Interviewer: The target is a 4'-phosphopantetheinyl transferase family protein from Streptomyces roseolus, with this sequence: MPIDRTCHHCGADHGRPRWDTEAPLDYSVAHTARWILIAVVAEGLVGVDMEELPGPPPSPRLEAKSLTAPERALLADIPPADRPAAFLRLWTRKEAATKLTGHGLATPFAGLDTTTPLLTHPRVPAPLHLRDLPLPAPRHLAALATTHPATRLTTSRLDVLLRPDGTRGTEAAGGA

The starting minibinder is: MSKLRFALVRDEVDPDADITIFFIEQHERLRIYPDDDNGNIYIYEGDRLYILTRAEFRELLRQLAAA

Predicted complex (target, then binder):
Amino acid sequence: MPIDRTCHHCGADHGRPRWDTEAPLDYSVAHTARWILIAVVAEGLVGVDMEELPGPPPSPRLEAKSLTAPERALLADIPPADRPAAFLRLWTRKEAATKLTGHGLATPFAGLDTTTPLLTHPRVPAPLHLRDLPLPAPRHLAALATTHPATRLTTSRLDVLLRPDGTRGTEAAGGA
Amino acid sequence: MSKLRFALVRDEVDPDADITIFFIEQHERLRIYPDDDNGNIYIYEGDRLYILTRAEFRELLRQLAAA
């Protein structure tokens, strides 16, 4: 039984925001070289991002394109040595929000103020809920954006297993 | 023919949670990433490639989150 409900207008799952569909689950995927992070919600929409430290230091032009005035003020109050990580944390929050809305509804990062846990997004009628995710990998930053407030969050570690049982699932093997 | 499956490394999925976070370690013989244009999930396990549609991946996640 499929749990994914396709868009009634186009019949495809092509990354449009799902707040206009009947699909019961939304998910968002982020990865680094070492980790995959998958956020799943039963209600509403979700976006997640994860970045590995140290990121490249941002140029002044990137900061100007990416940060709101409150965010620039926040960085100015931080010791210079800590600013690249603080920038990456703000960047990670903006990426999570952008994944939630989908790339077709993206807003310039300088228009997304992530200094508070409620983000006013021009493409979403209600504020988005932002939170940083602690991970068991200390050189990683992660952020989560949701349309619904979320008080009960759980984290489970997965591994990928091959099951050579009688299951008749179909798979495409490229280069095997 | 083998079918790709996930298994919990630690056992606690709360089916009443608002948000479930799944966390998977990548390594030389296991890499997972989405295709930007089509939204497919590409999983390389050794010499094998598994391609899952978004719908197939969502169904796997639904089963894991409901367990």

Designer: Every structure and binding outcome here is a computational prediction, not a measurement.

Interviewer: After D to Y at binder position 14, does predicted binding go down?

Designer: Yes, it goes down. In this loop, D14 forms a salt bridge with target R152 and rests against target T154. Tyrosine keeps only the T154 contact, so losing the charge pair probably explains the decline. The starting design remains the parent sequence, the best so far.

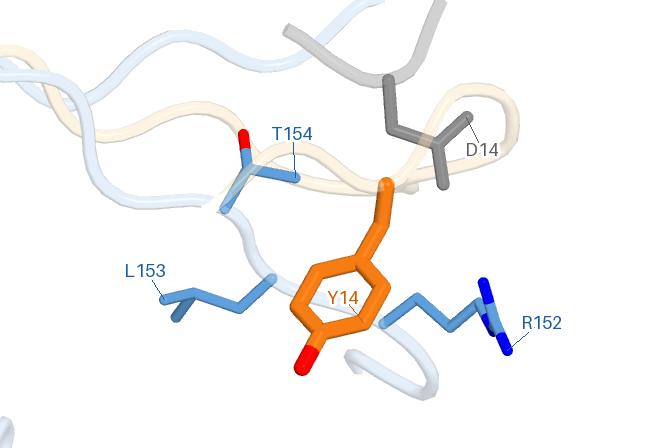
D to Y at position 14, with the old side chain gray, the new one orange, and target R152, L153 and T154 blue. In every panel, a dashed line is a polar contact in that particular model; the description keeps to bonds found in a majority of the models.

Interviewer: Take R to Q at position 5, L to V at 8 and D to E at 16. This mutant and the parent sequence are predicted to bind about equally: true or false?

Designer: True, about equally, so none is kept. In the binder's first strand, Q5 loses a backbone hydrogen bond to target L161, while V8 trades contact with target L158 for a backbone bond to D159. These may offset each other. Loop position 16 only grazes target R152 either way.

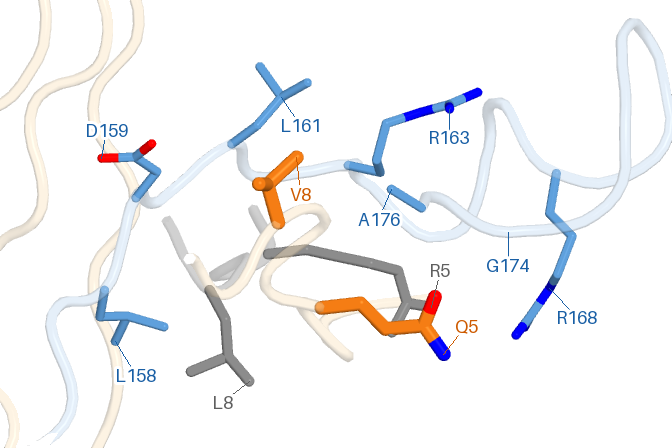
R to Q at position 5 and L to V at 8, with target L158, D159, L161 and R163.

Interviewer: Would D to Y at position 18, I to Y at 21 and R to Y at 58 be worth keeping?

Designer: No, predicted binding declines sharply. Loop residue D18 normally hydrogen-bonds to target T151 and R152, second-strand I21 nestles among target L37, A39 and L153, and helix residue R58 lies against target L25 and Y27. Tyrosine could crowd these sites, but the mutant cannot be placed reliably, and no single replacement can be blamed.

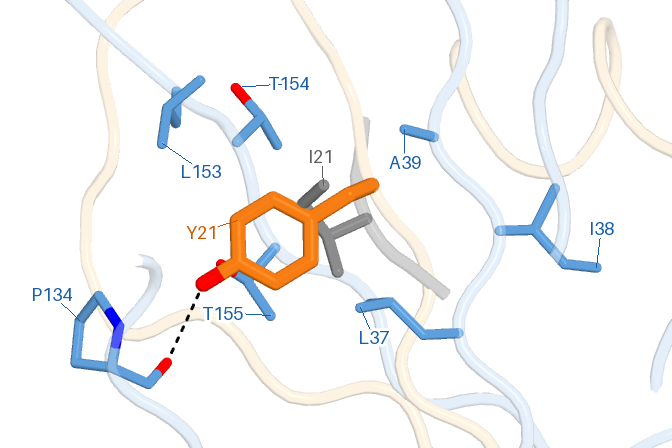
I to Y at position 21, with target L37, A39, L153 and T155.

Interviewer: With A to S at position 7, V to I at 13, Q to F at 26 and R to N at 58, does modelled binding drop?

Designer: Yes, a long way. S7 loses a backbone bond to target D159, F26 loses the loop's hydrogen bond to target T32, and the shorter N58 hardly reaches target L25 and Y27. A new contact between loop residue I13 and target W19 apparently cannot make up for the combined losses.

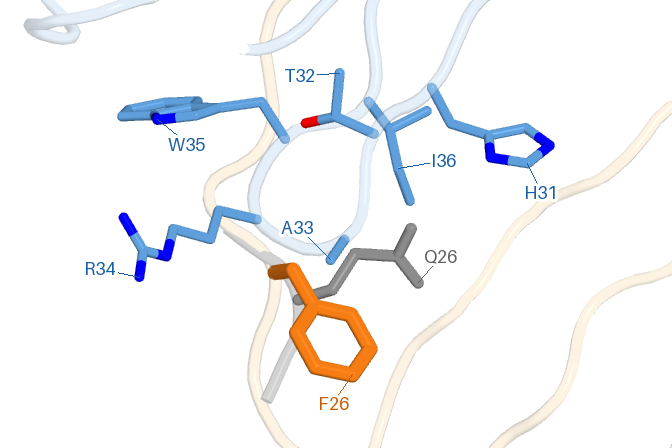
Q to F at position 26, with target T32, A33, R34, W35 and I36.

Interviewer: True or false: T to I at position 20 leaves predicted binding about the same?

Designer: False; the mutant is predicted to bind better and becomes the parent sequence. This second-strand position keeps its backbone bond to target V40 and its contact with T154, and now also meets target W19. Isoleucine is branched like threonine, which suits a strand, but wholly nonpolar, which probably suits the tryptophan. The binder also shifts, and new backbone bonds from its D11 and A17 may contribute.

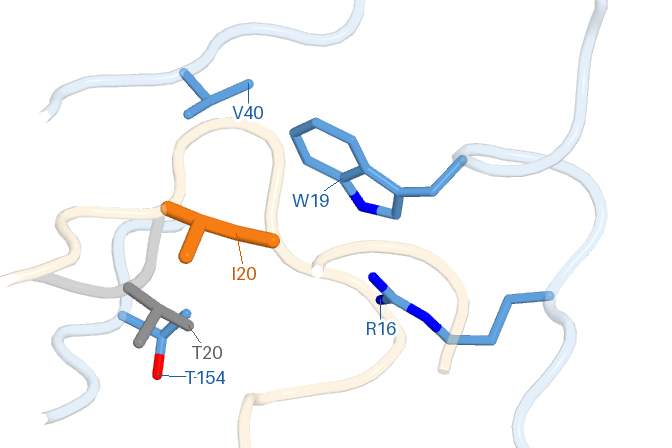
T to I at position 20, with target R16, W19, V40 and T154.

Interviewer: Would A to L at position 65 be worth adopting?

Designer: Not especially; computed binding barely changes, so alanine stays. This helix residue already touches target W19, and the larger leucine finds no additional partner.

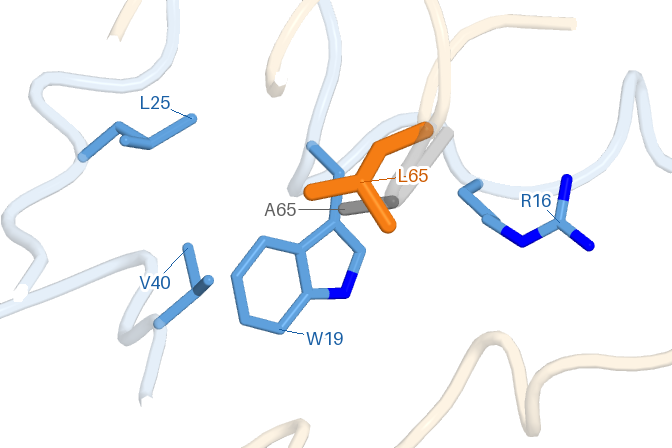
A to L at position 65, with target R16, W19, L25 and V40.

Interviewer: Does R to F at position 58 lower predicted binding?

Designer: Yes, greatly. Both side chains lie against target L25 and Y27, so the local contacts don't explain it. Farther away, binder V9 and D11 lose backbone bonds to target D159 and S156. Perhaps a rigid ring in place of flexible, charged arginine changes how the whole binder sits.

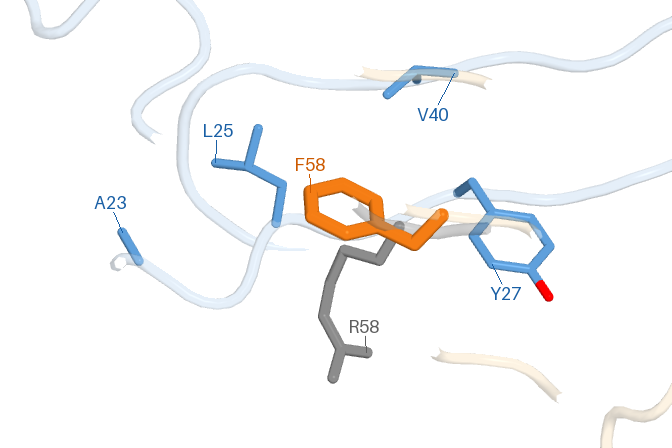
R to F at position 58, with target A23, L25, Y27 and V40.

Interviewer: Suppose I claim that A to V at position 65 roughly matches the parent sequence in modelled binding. True or false?

Designer: True, and it is not carried forward. Valine touches target W19 just as alanine and leucine do, suggesting that extra nonpolar bulk adds little here.

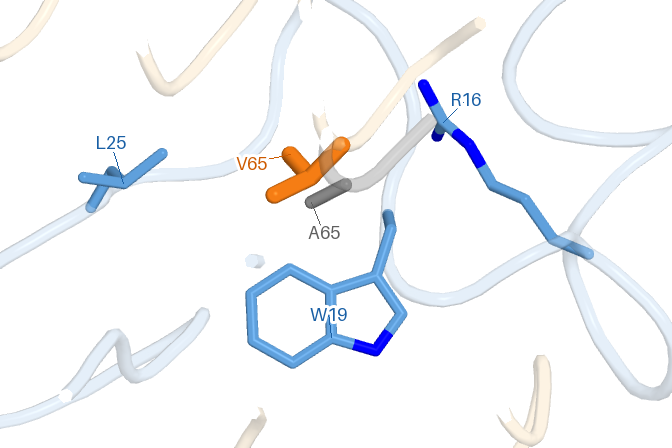
A to V at position 65, with target R16, W19 and L25.

Interviewer: Is a mutant with E to S at position 12, V to T at 13 and Y to W at 50 worth keeping?

Designer: No, predicted binding declines. Loop position 12 stays on the fringe of target T155 and S156, while the more polar T13 loses valine's contact with target T154. In the fifth strand, W50 gains contact with target L162, but elsewhere binder D11 loses its bond to target S156. The loop's losses may outweigh the gain.

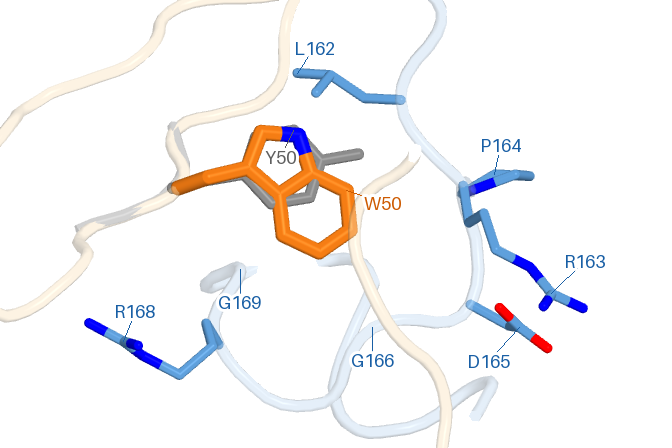
Y to W at position 50, with target L162, R163, P164 and R168.

Interviewer: After Q to E at position 26, Y to W at 33, P to E at 34 and E to K at 45, does predicted binding go down?

Designer: No, it goes up instead, and all four enter the parent sequence. In the fourth strand, E45 only brushes target R168, whereas K45 hydrogen-bonds to the backbone of target V160 and lies along V160 and L162. Lysine's long nonpolar stem and charged tip plausibly suit that surface. Binder R5 also gains a salt bridge with target D165. Meanwhile, E26 loses the bond to target T32, third-strand W33 merely skims target H31, and E34 gives up proline's close contact with target V29 and H31. The credit belongs to the set.

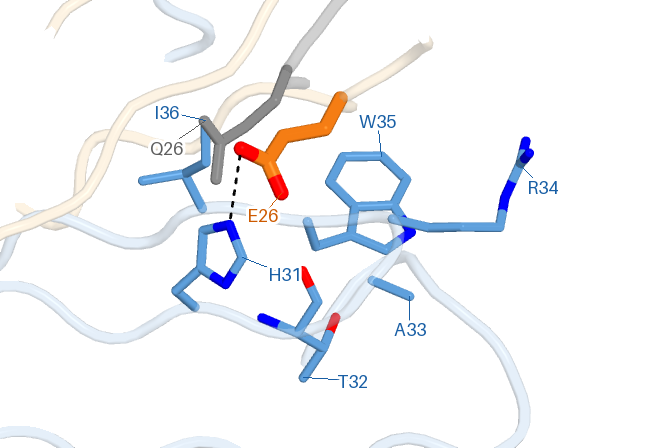
Q to E at position 26, with target T32, R34, W35 and I36.

Interviewer: Consider A to T at position 7, F to I at 23, L to A at 64 and A to L at 65. Predicted binding stays about level: true or false?

Designer: True, so the parent sequence stands. T7 keeps the backbone bond to target L161. I23 keeps those to target S156 and L158 and still meets W35 and P136, so an aromatic ring seems dispensable there. A64 loses contact with target L158 and T170, while position 65 still touches target W19.

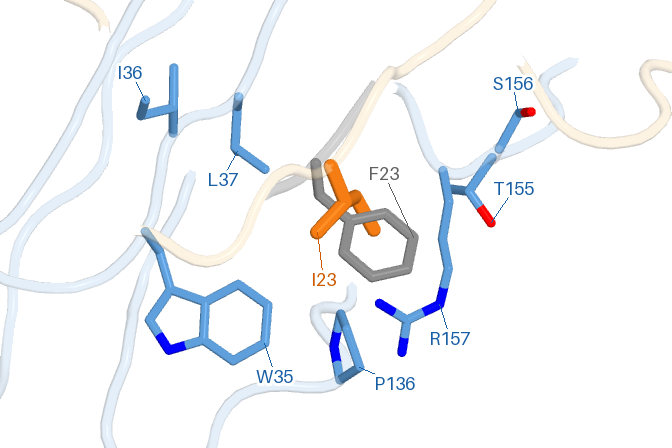
F to I at position 23, with target W35, L37, P136 and T155.

Interviewer: Would you keep A to R at position 7, L to P at 8 and L to E at 49?

Designer: No, modelled binding declines. R7 gains a salt bridge with target D159, but its backbone partner moves from target L161 to D159, and binder R5 loses its salt bridge with target D165. P8 touches target L158 but loses the backbone bond to target E171. Proline lacks an amide hydrogen and may contribute to this slipped strand pairing. Position 49 has no lasting target contact either way.

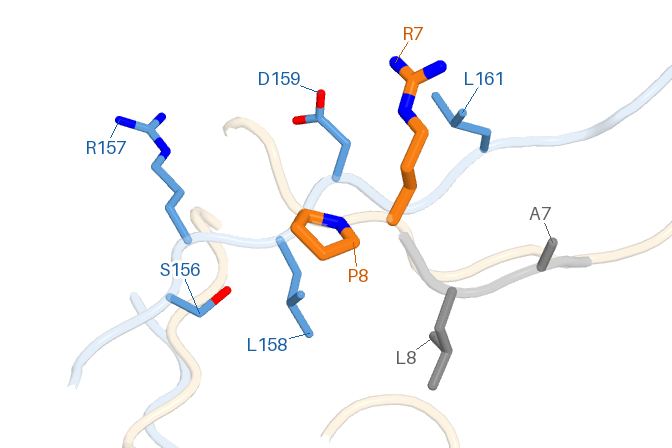
A to R at position 7 and L to P at 8, with the old binder laid onto the new pose beside target L158, D159 and L161.

Interviewer: With K to P at position 3, E to D at 25, R to Y at 58 and L to F at 61, does computed binding fall?

Designer: Yes, steeply, and no reliable binding arrangement emerges. In the parent sequence, K3 pairs with the backbone of target D165, E25 touches target W35, and R58 and L61 together cover target L25, Y27 and I38. Two new rings may crowd the helix face, consistent with the earlier phenylalanine at 58, but the causes cannot be separated.

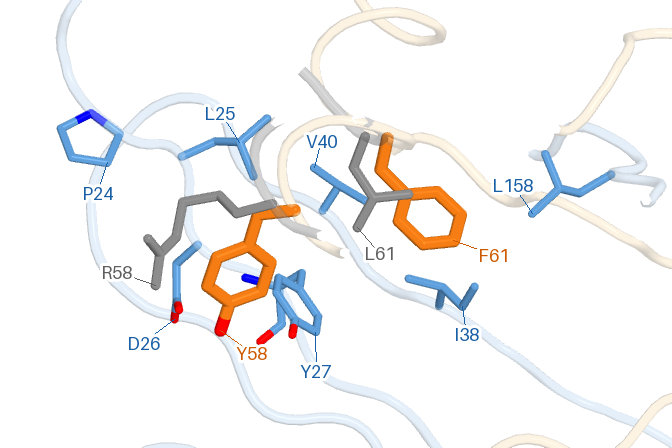
R to Y at position 58 and L to F at 61, with the mutant laid onto the earlier design's pose beside target L25, Y27, I38 and V40.

Interviewer: True or false: L to I at position 4, I to V at 19 and E to Q at 26 leave predicted binding about equal?

Designer: False; this mutant is predicted to bind better and becomes the parent sequence. Q26 regains its hydrogen bond to the backbone of target T32, plausibly because its amide can donate a hydrogen where glutamate cannot. V19 loses contact with target L153 but keeps its backbone pairing and its place against target V41, L144 and A150. I4 loses contact with target L162. The restored bond is an appealing explanation, though no mutant isolates it.

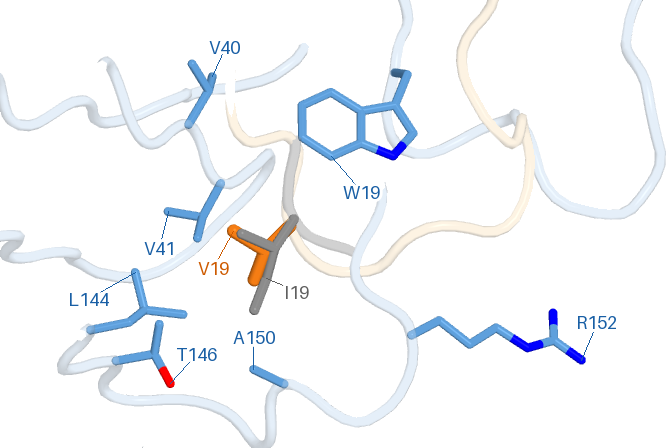
I to V at position 19, with target V41, L144, A150 and R152.

Interviewer: Does Y to S at position 50 reduce predicted binding?

Designer: Yes, it does, so tyrosine stays. Y50 now rests against target L162, which serine seems too short to reach. The binder's first strand also slips, with R5 pairing to target L161 instead of R163. Size alone may not suffice, since tryptophan reaches L162 in an earlier combination that also fares worse.

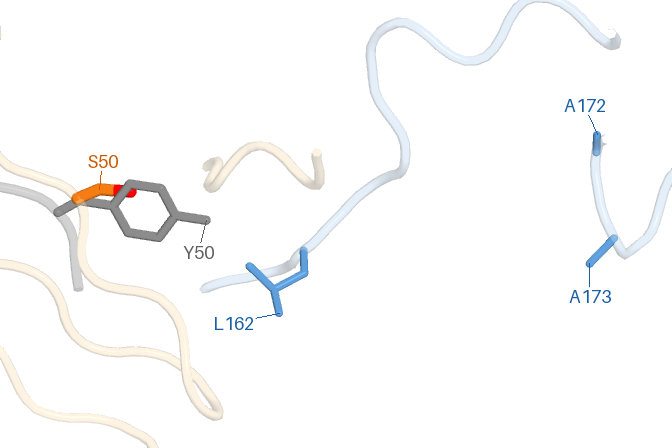
Y to S at position 50, with target L162, A172 and A173.

Interviewer: Which design comes out best overall?

Designer: The one carrying L to I at position 4, I to V at 19, T to I at 20, Y to W at 33, P to E at 34 and E to K at 45. Its interface is confidently modelled, and it is predicted to bind far better than the start: MSKIRFALVRDEVDPDADVIIFFIEQHERLRIWEDDDNGNIYIYKGDRLYILTRAEFRELLRQLAAA

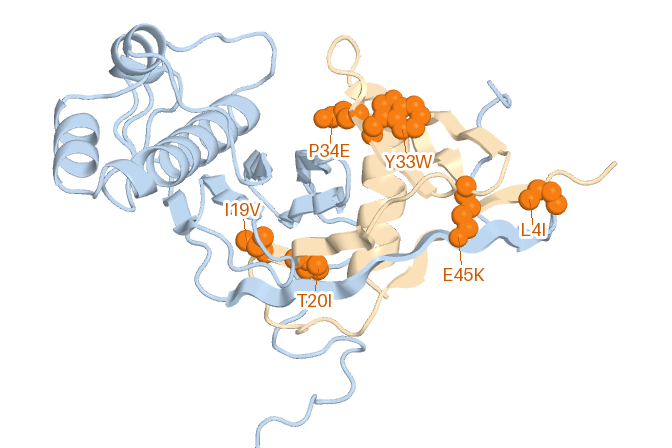
The whole final complex, with the target pale blue, the binder pale orange, and side chains that differ from the start as orange spheres.

Interviewer: What does this target want from a binder?

Designer: The predictions favor a nonpolar strand at binder positions 19 to 24, paired by backbone bonds between target I36 to V40 and R152 to L158. Isoleucine at 20, against target W19, is the only gain traced to a single replacement. Binder positions 5, 7 and 9 add pairing along target D159 to R163.

Around that core, they favor aspartate at 14 and 18 near target T151 to T154, a hydrogen-bond donor such as glutamine at 26, and lysine at 45 and tyrosine at 50 beside target L162. On the helix, they favor keeping R58 and the nonpolar F57 and L61 against target Y27. Several of these preferences rest on contacts or combined replacements alone.

They disfavor tyrosine at 14, serine at 50 and possibly proline within the first strand, and extra bulk at 65 brings no clear benefit. Above all, they disfavor replacing binder R58: every mutant that does so is predicted to bind far worse, though only phenylalanine is tested alone.